Student: The target is a DUF4142 domain-containing protein from Pseudoxanthomonas, possibly just one domain of it: MRLRAFATLLLATLALAACSDPGDKASRTAPATAPTPTTATVPGQLLEPTTDQSQIAGVATTISQSQIDLAQLIIDRKIEGPLADFAVEQQRVHRAMTEKLSALGASKAGEHVQVQAGKGKASIESLRKIEDQKELMNSYIAEVVRDEEDALKQLDAELVPAAQGDLKAYLTQSRSEIAAQLEKAQALASARY

The starting design is a 63-residue minibinder: MSPEARAYKAEIERRLRAAGDPDERRLLLDWLEAIERGSDPEDAFAITLYLVHQNNIERARRQ

A model of the two together, with the target as the first chain:
Amino acid sequence: MRLRAFATLLLATLALAACSDPGDKASRTAPATAPTPTTATVPGQLLEPTTDQSQIAGVATTISQSQIDLAQLIIDRKIEGPLADFAVEQQRVHRAMTEKLSALGASKAGEHVQVQAGKGKASIESLRKIEDQKELMNSYIAEVVRDEEDALKQLDAELVPAAQGDLKAYLTQSRSEIAAQLEKAQALASARY
Amino acid sequence: MSPEARAYKAEIERRLRAAGDPDERRLLLDWLEAIERGSDPEDAFAITLYLVHQNNIERARRQ
């Protein structure tokens, strides 16, 4: 199993991939692309905050990508009105963030990034199962409120403090953009469908 | 089963061998079964990591 993934990786793409895999990985796609834990995870132990700048940017990118994917559920259902306008705006705002964070060296690798991705994937799977349109709309906006509150807490407590240089400046700026989206989401949530 | 699914299963099995907490073990077993039923292995693994992380936070909070 590892051999297969490593064989692909071993194709001597290494130097270029210093950052690749696939970048990072696809390479590492398997748990290994990613899931070569640099430190063995101790069962039951909390995952410590990271100071790795590419992982910090990767976590922030993943927060934004999850919001893009959640909004896509609304768009795919062809829902119209203020909630749909908000979903389109969420995609625009968060896509701009993913593009900037990619330019700042965001990695898809590492357990911190994978845990964050798992949160988004779990939410998306939960919402995808909702057949009732009004229930989906209410659940979507409630999820956005929670996720953007969590993102602000995570930025304040972990990501901004550990970030350096241009990444720190950008994460500080992006915090105010997320706070603005949170206010809009809260107003929509109070409208109930 | 695809080679990718086998790689993810091996990783979950490795974590099972190290896990002592019953709730963590249940989460890992549930996702091993999900991959066997055909769930996307990358998604299943990421969701499992998240749920285990949440379980570890909750256990620490109860102390």
């Amino acid at each position: 199993m590892r051999l297969r993934a490593f064989a692909t990786l071993l194709l001597a793409t290494l130097a270029l991939a210093a950052c690749s895999d696939p970048g990072d990985k696809a390479s590492r796609t398997a748990p290994a692309t990613a899931p070569t834990p640099t430190t063995a995870t101790v069962p039951g132990q909390l995952l410590e905050p990271t100071t790795d700048q590419s992982q910090i940017a990767g976590v922030a990118t993943t927060i934004s990508q999850s919001q893009i994917d959640l909004a896509q559920l609304i768009i795919d259902r062809k829902i119209e009105g203020p909630l749909a306008d908000f979903a389109v705006e969420q995609q625009r705002v968060h896509r701009a963030m993913t593009e900037k964070l990619s330019a700042l060296g965001a990695s898809k690798a590492g357990e911190h990034v994978q845990v964050q991705a798992g949160k988004g994937k779990a939410s998306i799977e939960s919402l995808r199962k909702i057949e009732d349109q009004k229930e989906l709309m209410n659940s979507y906006i409630a999820e956005v409120v929670r996720d953007e509150e969590d993102a602000l807490k995570q930025l304040d407590a972990e990501l901004v403090p550990a970030a350096q240089g241009d990444l720190k400046a950008y994460l500080t700026q992006s915090r105010s953009e997320i706070a603005a989206q949170l206010e809009k989401a809260q107003a929509l949530a109070s409208a109930r469908y | 089963m695809s080679p990718e699914a086998r790689a993810y299963k091996a990783e979950i099995e490795r974590r099972l061998r190290a896990a002592g907490d019953p709730d963590e073990r249940r989460l890992l077993l549930d996702w091993l079964e999900a991959i066997e039923r055909g769930s996307d292995p990358e998604d299943a693994f990421a969701i499992t990591l998240y749920l285990v992380h949440q379980n570890n936070i909750e256990r620490a909070r109860r102390q």

Where do they meet?

Tutor: All structures and binding changes here come from computation, not measurement. The binder's third helix lies along a helical stretch of the target, from Glu111 to Glu125, and reaches a loop around Gly44 and Leu46. Its first helix adds a salt bridge from Arg15 to target Glu111 and contacts near target Pro31. Each variant is compared with the parent sequence, the best design so far.

Student: What does tyrosine 50 to asparagine do?

Tutor: It is predicted to diminish binding greatly. The binder's Tyr50, in the third helix, rests against target Gly118 and Lys119. Asparagine keeps those neighbors and hydrogen bonds to the backbone of target Val115, with a shifted pose. Glycine leaves an open patch on a helix, which a broad ring probably covers better than a small amide.

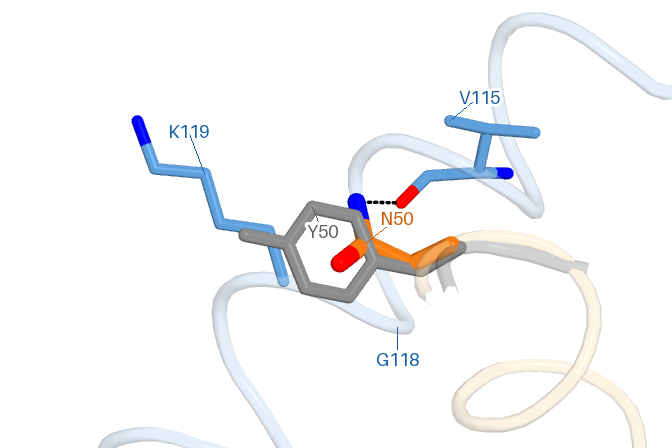
Tyrosine 50 to asparagine near target Val115, Gly118 and Lys119, with the old binder overlaid on the new pose, the old side chain gray, the new orange and target residues blue. Throughout, dashed lines are the polar contacts of just the one model drawn; the text goes by what most predictions agree on, which may be fewer bonds.

Student: How about alanine 10 to glutamate, phenylalanine 45 to leucine, tyrosine 50 to histidine and alanine 60 to methionine together?

Tutor: That variant ranks lower. The binder's His50 keeps the tyrosine's partners, Leu45 meets target Pro35, Met60 adds target Gly44 to its Leu46 contact, and Glu10 has no lasting partner. The pose shifts and the binder's Arg15 loses its salt bridge. The smaller ring at 50 may contribute, but no substitution can be singled out.

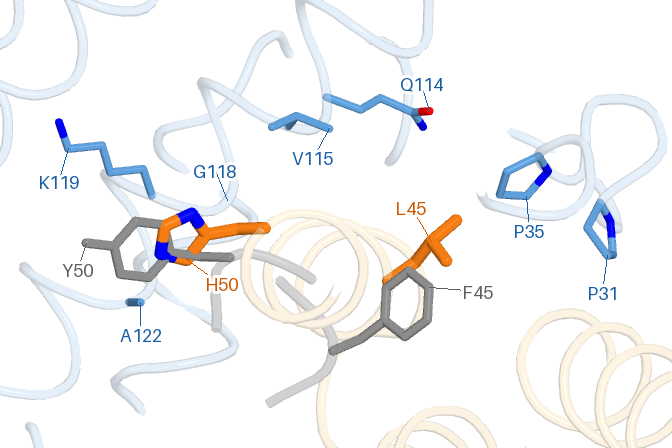
Tyrosine 50 to histidine and phenylalanine 45 to leucine, with target Pro35, Gly118 and Lys119.

Student: And leucine 49 to valine?

Tutor: It is predicted to be neutral. Leu49, in the binder's third helix, sits against target Gln114, while the shorter valine only grazes Gln114 and Val115. As the pose shifts, the binder's Arg15 trades its salt bridge for backbone hydrogen bonds to target Ala34 and Pro35, which may compensate.

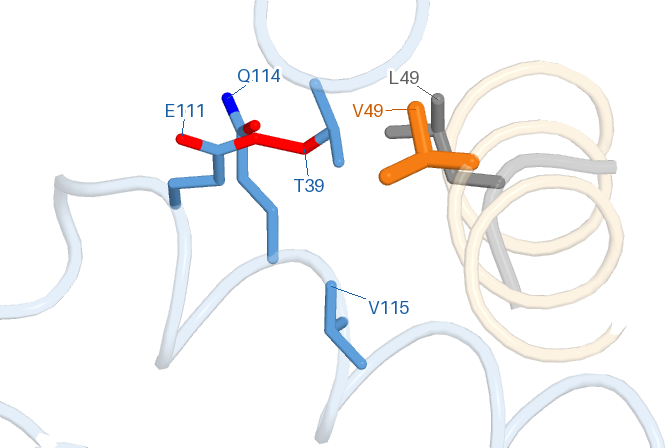
Leucine 49 to valine beside target Glu111, Gln114 and Val115.

Student: What about proline 3 to isoleucine, glutamate 4 to methionine, leucine 49 to tyrosine and arginine 59 to lysine?

Tutor: The combination is computed to be highly unfavorable. The binder's Tyr49 hydrogen bonds to target Glu111 and lies against Gln114 and Val115, but in a different pose. Positions 3 and 4 stay off the interface, and Lys59 loses the arginine's faint touch on target Gly44. These contacts don't explain the drop.

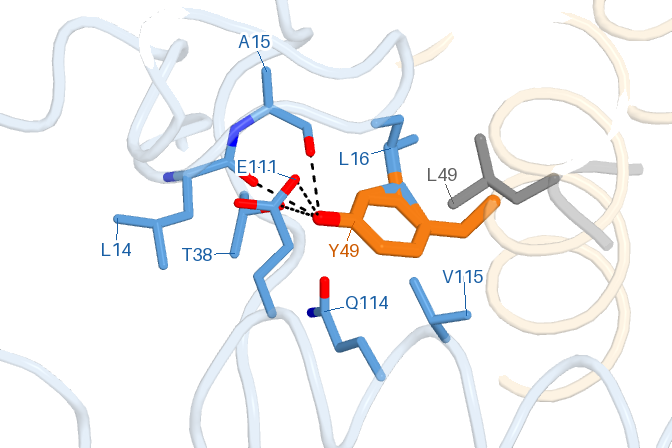
Leucine 49 to tyrosine with target Glu111, Gln114 and Val115.

Student: What happens with tyrosine 50 to serine?

Tutor: It ranks far lower. Serine still touches target Gly118 and Lys119, and hydrogen bonds to the latter's backbone in a shifted pose. As with asparagine, a new hydrogen bond seems a poor exchange for the ring's surface.

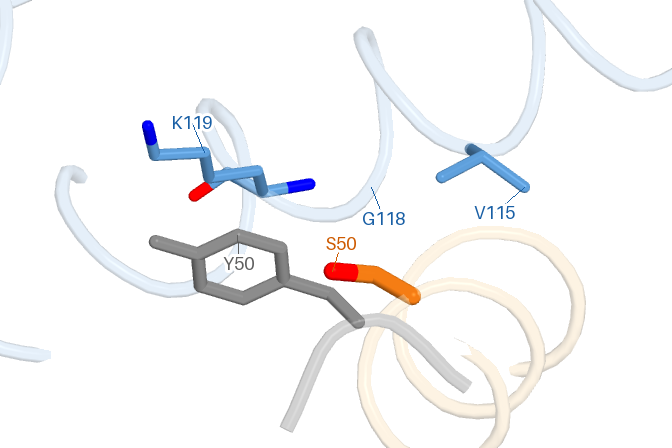
Tyrosine 50 to serine near target Val115, Gly118 and Lys119.

Student: Suppose we combine alanine 18 to aspartate, aspartate 43 to tryptophan, histidine 53 to phenylalanine and asparagine 56 to tyrosine?

Tutor: That is predicted to be severely deleterious. In the parent sequence, these positions contact target Pro43, Lys121, Val115 and Gly44, respectively. The variant has no reliable placement, so its contacts can't be read. Crowding by the larger side chains is only a guess.

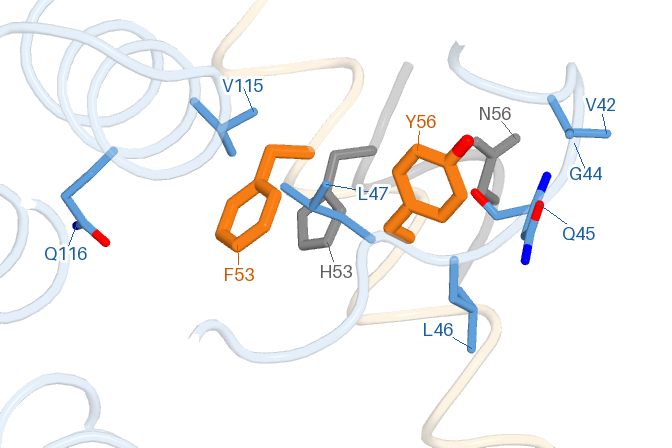
Asparagine 56 to tyrosine and histidine 53 to phenylalanine, overlaid on the earlier pose near target Gly44, Leu46 and Val115.

Student: And proline 3 to tryptophan, aspartate 43 to methionine, tyrosine 50 to glycine and asparagine 56 to arginine?

Tutor: Predicted binding diminishes sharply, and again the binder's placement is uncertain. Glycine removes the ring that covers target Gly118 and tends to destabilize helices. It is a plausible suspect given the other results at 50, though the substitutions can't be separated here.

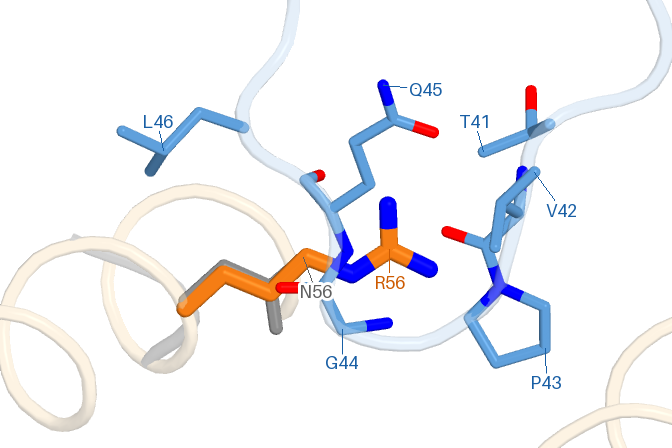
Asparagine 56 to arginine, overlaid on the earlier pose near target Pro43, Gly44 and Gln45.

Student: How does isoleucine 47 to threonine fare?

Tutor: It is computed to be unfavorable. Ile47, in the binder's third helix, nestles against target Lys121 and Ala122. Threonine merely brushes Gly118 and Lys121, and the pose shifts. Alanine and the carbon stem of lysine probably prefer the larger, nonpolar partner.

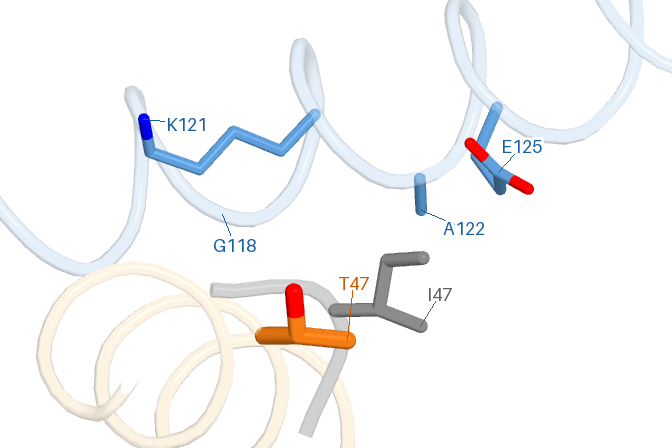
Isoleucine 47 to threonine beside target Gly118, Lys121 and Ala122.

Student: What of glutamate 4 to arginine, alanine 18 to glutamine, phenylalanine 45 to arginine and isoleucine 57 to valine?

Tutor: This variant ranks lower. It adopts a different pose, where the binder's Gln18 lacks the alanine's contact with target Pro43 and Arg45 only skims target Gln114. Val57 keeps target Leu46, and position 4 still has no partner. The cause remains unresolved.

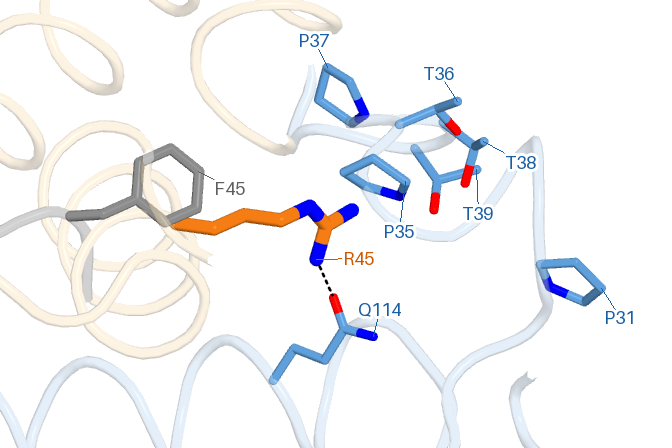
Phenylalanine 45 to arginine with target Pro31, Pro35 and Gln114.

Student: And tyrosine 8 to phenylalanine?

Tutor: The prediction is neutral. Tyr8, in the binder's first helix, hydrogen bonds to the backbone of target Thr29 and leans on Ala30 and Pro31. Phenylalanine lacks the hydroxyl and holds none of these in the shifted pose, suggesting that they contribute little.

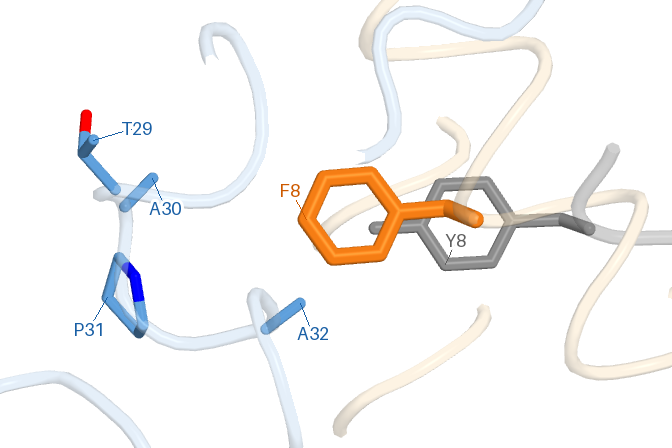
Tyrosine 8 to phenylalanine near target Thr29, Ala30 and Pro31.

Student: What does phenylalanine 45 to leucine do alone?

Tutor: It ranks about level with the parent sequence. This third-helix position exchanges glancing contacts with target Pro31 and Gln114 for packing against Pro37. The pose shifts and the binder's Arg15 loses its salt bridge, while its Ser39 gains a hydrogen bond to target Glu125. Leu45 alone therefore doesn't account for the earlier combination's decline.

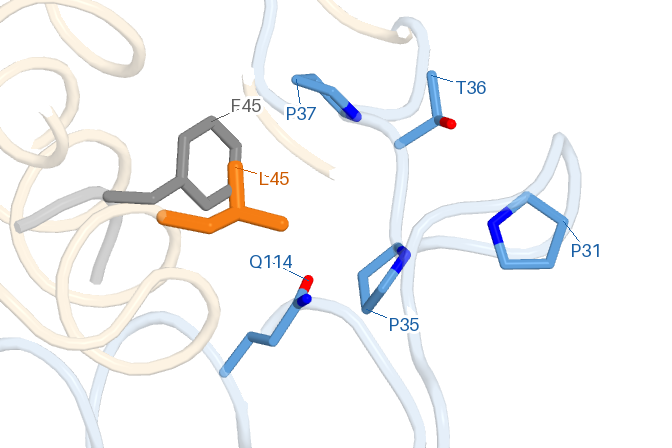
Phenylalanine 45 to leucine with target Pro31, Pro37 and Gln114.

Student: How about alanine 46 to glutamine?

Tutor: It is predicted to boost binding. Alanine, in the binder's third helix, simply touches target Lys121. Glutamine hydrogen bonds to that lysine and reaches target Gln114, although the binder's Leu49 loses Gln114 as the pose shifts. A long, flexible amide seems well suited to these polar neighbors. This variant becomes the parent sequence.

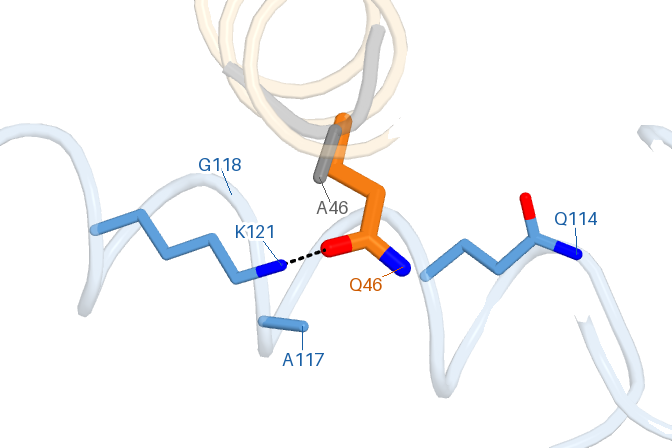
Alanine 46 to glutamine among target Gln114, Ala117, Gly118 and Lys121.

Student: And isoleucine 12 to leucine?

Tutor: That is predicted to be beneficial, and it is carried forward. Neither side chain, in the binder's first helix, has a stable target contact. The pose shifts, bringing the binder's Leu49 onto target Val115 while its Glu11 and Ala18 leave target Pro35 and Pro43. The contacts offer no clear explanation; leucine may suit the binder's own fold better.

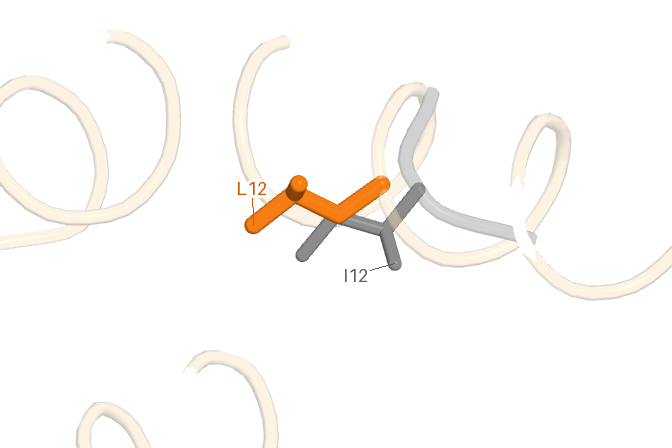
Isoleucine 12 to leucine, with no target residue close enough to draw.

Student: What about arginine 17 to aspartate, leucine 28 to phenylalanine, asparagine 55 to histidine and asparagine 56 to arginine?

Tutor: Together they are computed to be favorable, and all join the parent sequence. Only position 56, in the third helix, engages the target: arginine keeps the Gly44 contact and adds a hydrogen bond to the backbone of Gln45. With the pose shifted, the binder's His53 gains target Leu47 and a hydrogen bond to Glu111. Arginine's reach may help, but it isn't tested alone, and it also appears in an earlier, much lower-ranking combination.

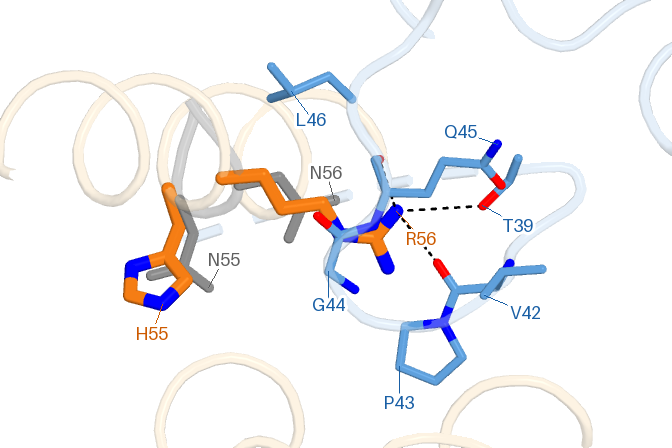
Asparagine 56 to arginine and asparagine 55 to histidine near target Gly44, Gln45 and Leu46, with the old binder overlaid on the new pose.

Student: What comes of alanine 34 to methionine?

Tutor: Predicted binding is essentially unchanged. The pose differs, but this position in the binder's second helix has no persistent target contact with either side chain.

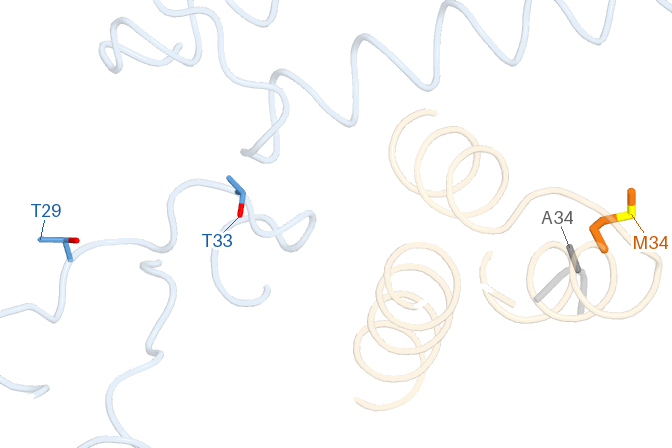
Alanine 34 to methionine with target Thr29 and Thr33.

Student: And valine 52 to glutamate?

Tutor: It is predicted to be strongly deleterious. Neither residue holds the target, yet the pose shifts: the binder's Gln46 loses its hydrogen bond to target Gln114 and its contact with Ala117, and its Ala60 leaves target Leu46. A charge here may disturb how the third helix packs within the binder.

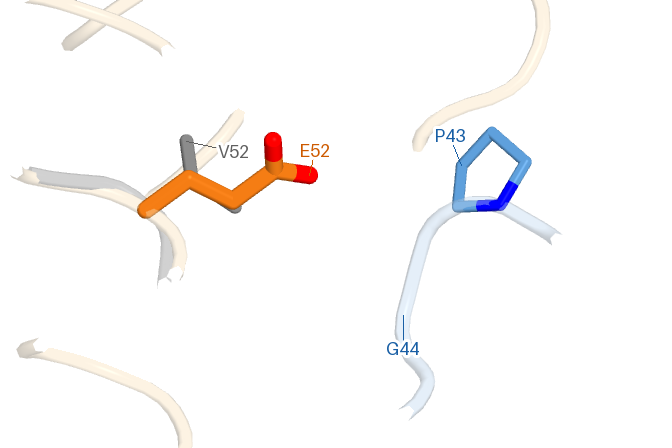
Valine 52 to glutamate near target Pro43 and Gly44, with the old binder overlaid on the new pose.

Student: How does glutamine 46 to tyrosine compare?

Tutor: It ranks lower. In the parent sequence, Gln46 now hydrogen bonds to target Gln114 and Lys121. Tyrosine touches both without those bonds. The pose shifts, the binder's Leu49 leaves target Glu111 and Val115, and its His53 loses the bond to Glu111. With alanine also ranking below glutamine, hydrogen bonding seems to matter more than bulk.

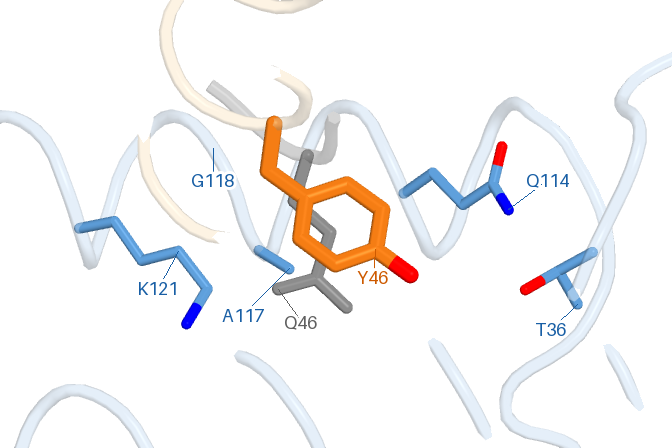
Glutamine 46 to tyrosine among target Gln114, Ala117 and Lys121.

Student: And aspartate 43 to leucine?

Tutor: This is predicted to be neutral. Asp43, in the binder's third helix, forms a salt bridge with target Lys121 but sits near the like-charged Glu125. Leucine lies against both in a different pose, so losing the attraction and the repulsion may roughly cancel.

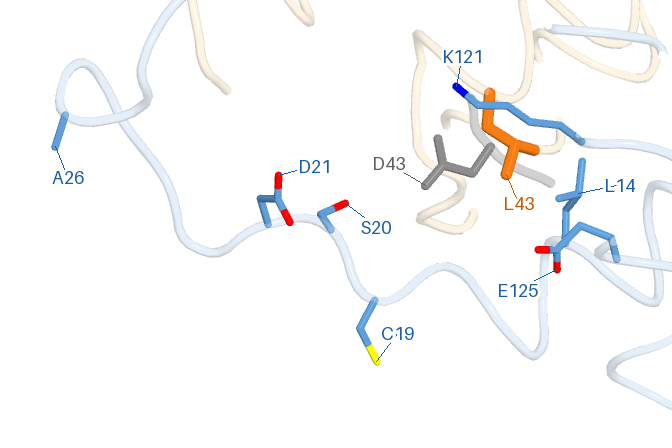
Aspartate 43 to leucine with target Lys121 and Glu125.

Student: Which design is best overall?

Tutor: The one carrying Leu12, Asp17, Phe28, Gln46, His55 and Arg56. It ranks far higher than the start, with a confidently predicted interface: MSPEARAYKAELERRLDAAGDPDERRLFLDWLEAIERGSDPEDAFQITLYLVHQHRIERARRQ

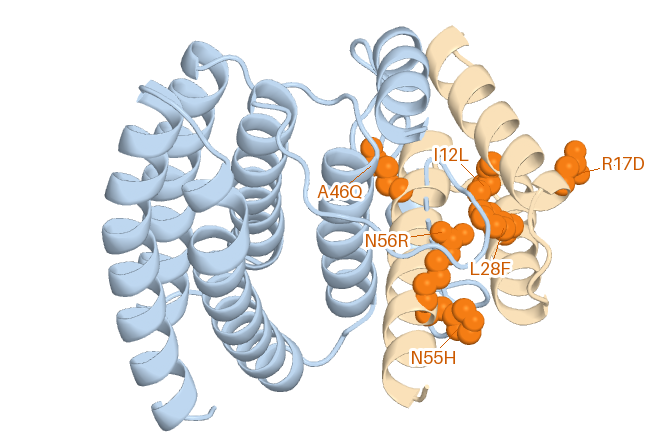
The final complex, with the target pale blue, the binder pale orange and side chains that differ from the start as orange spheres.

Student: So what does this target want from a binder?

Tutor: The predictions favor a helix laid along the target's Glu111 to Ala122 stretch. On the binder, they favor a broad aromatic ring at 50 over target Gly118 and Lys119, a nonpolar isoleucine at 47 against Lys121 and Ala122, and a hydrogen-bonding glutamine at 46 between Gln114 and Lys121.

Around these, the binder's Leu49 and His53 meet target Glu111 and Val115, and its Arg56 and Ala60 hold the loop from Gly44 to Leu46. Binder Glu42 and Asp43 pair with target Lys121, and binder Arg15 with target Glu111, though the bridges from 15 and 43 appear dispensable. Binder positions 8, 34, 45 and 49 each tolerate a substitution.

The predictions disfavor small polar residues at binder positions 47 and 50, tyrosine at 46 and glutamate at 52. They also favor leucine over isoleucine at 12, so residues without target contacts deserve care too.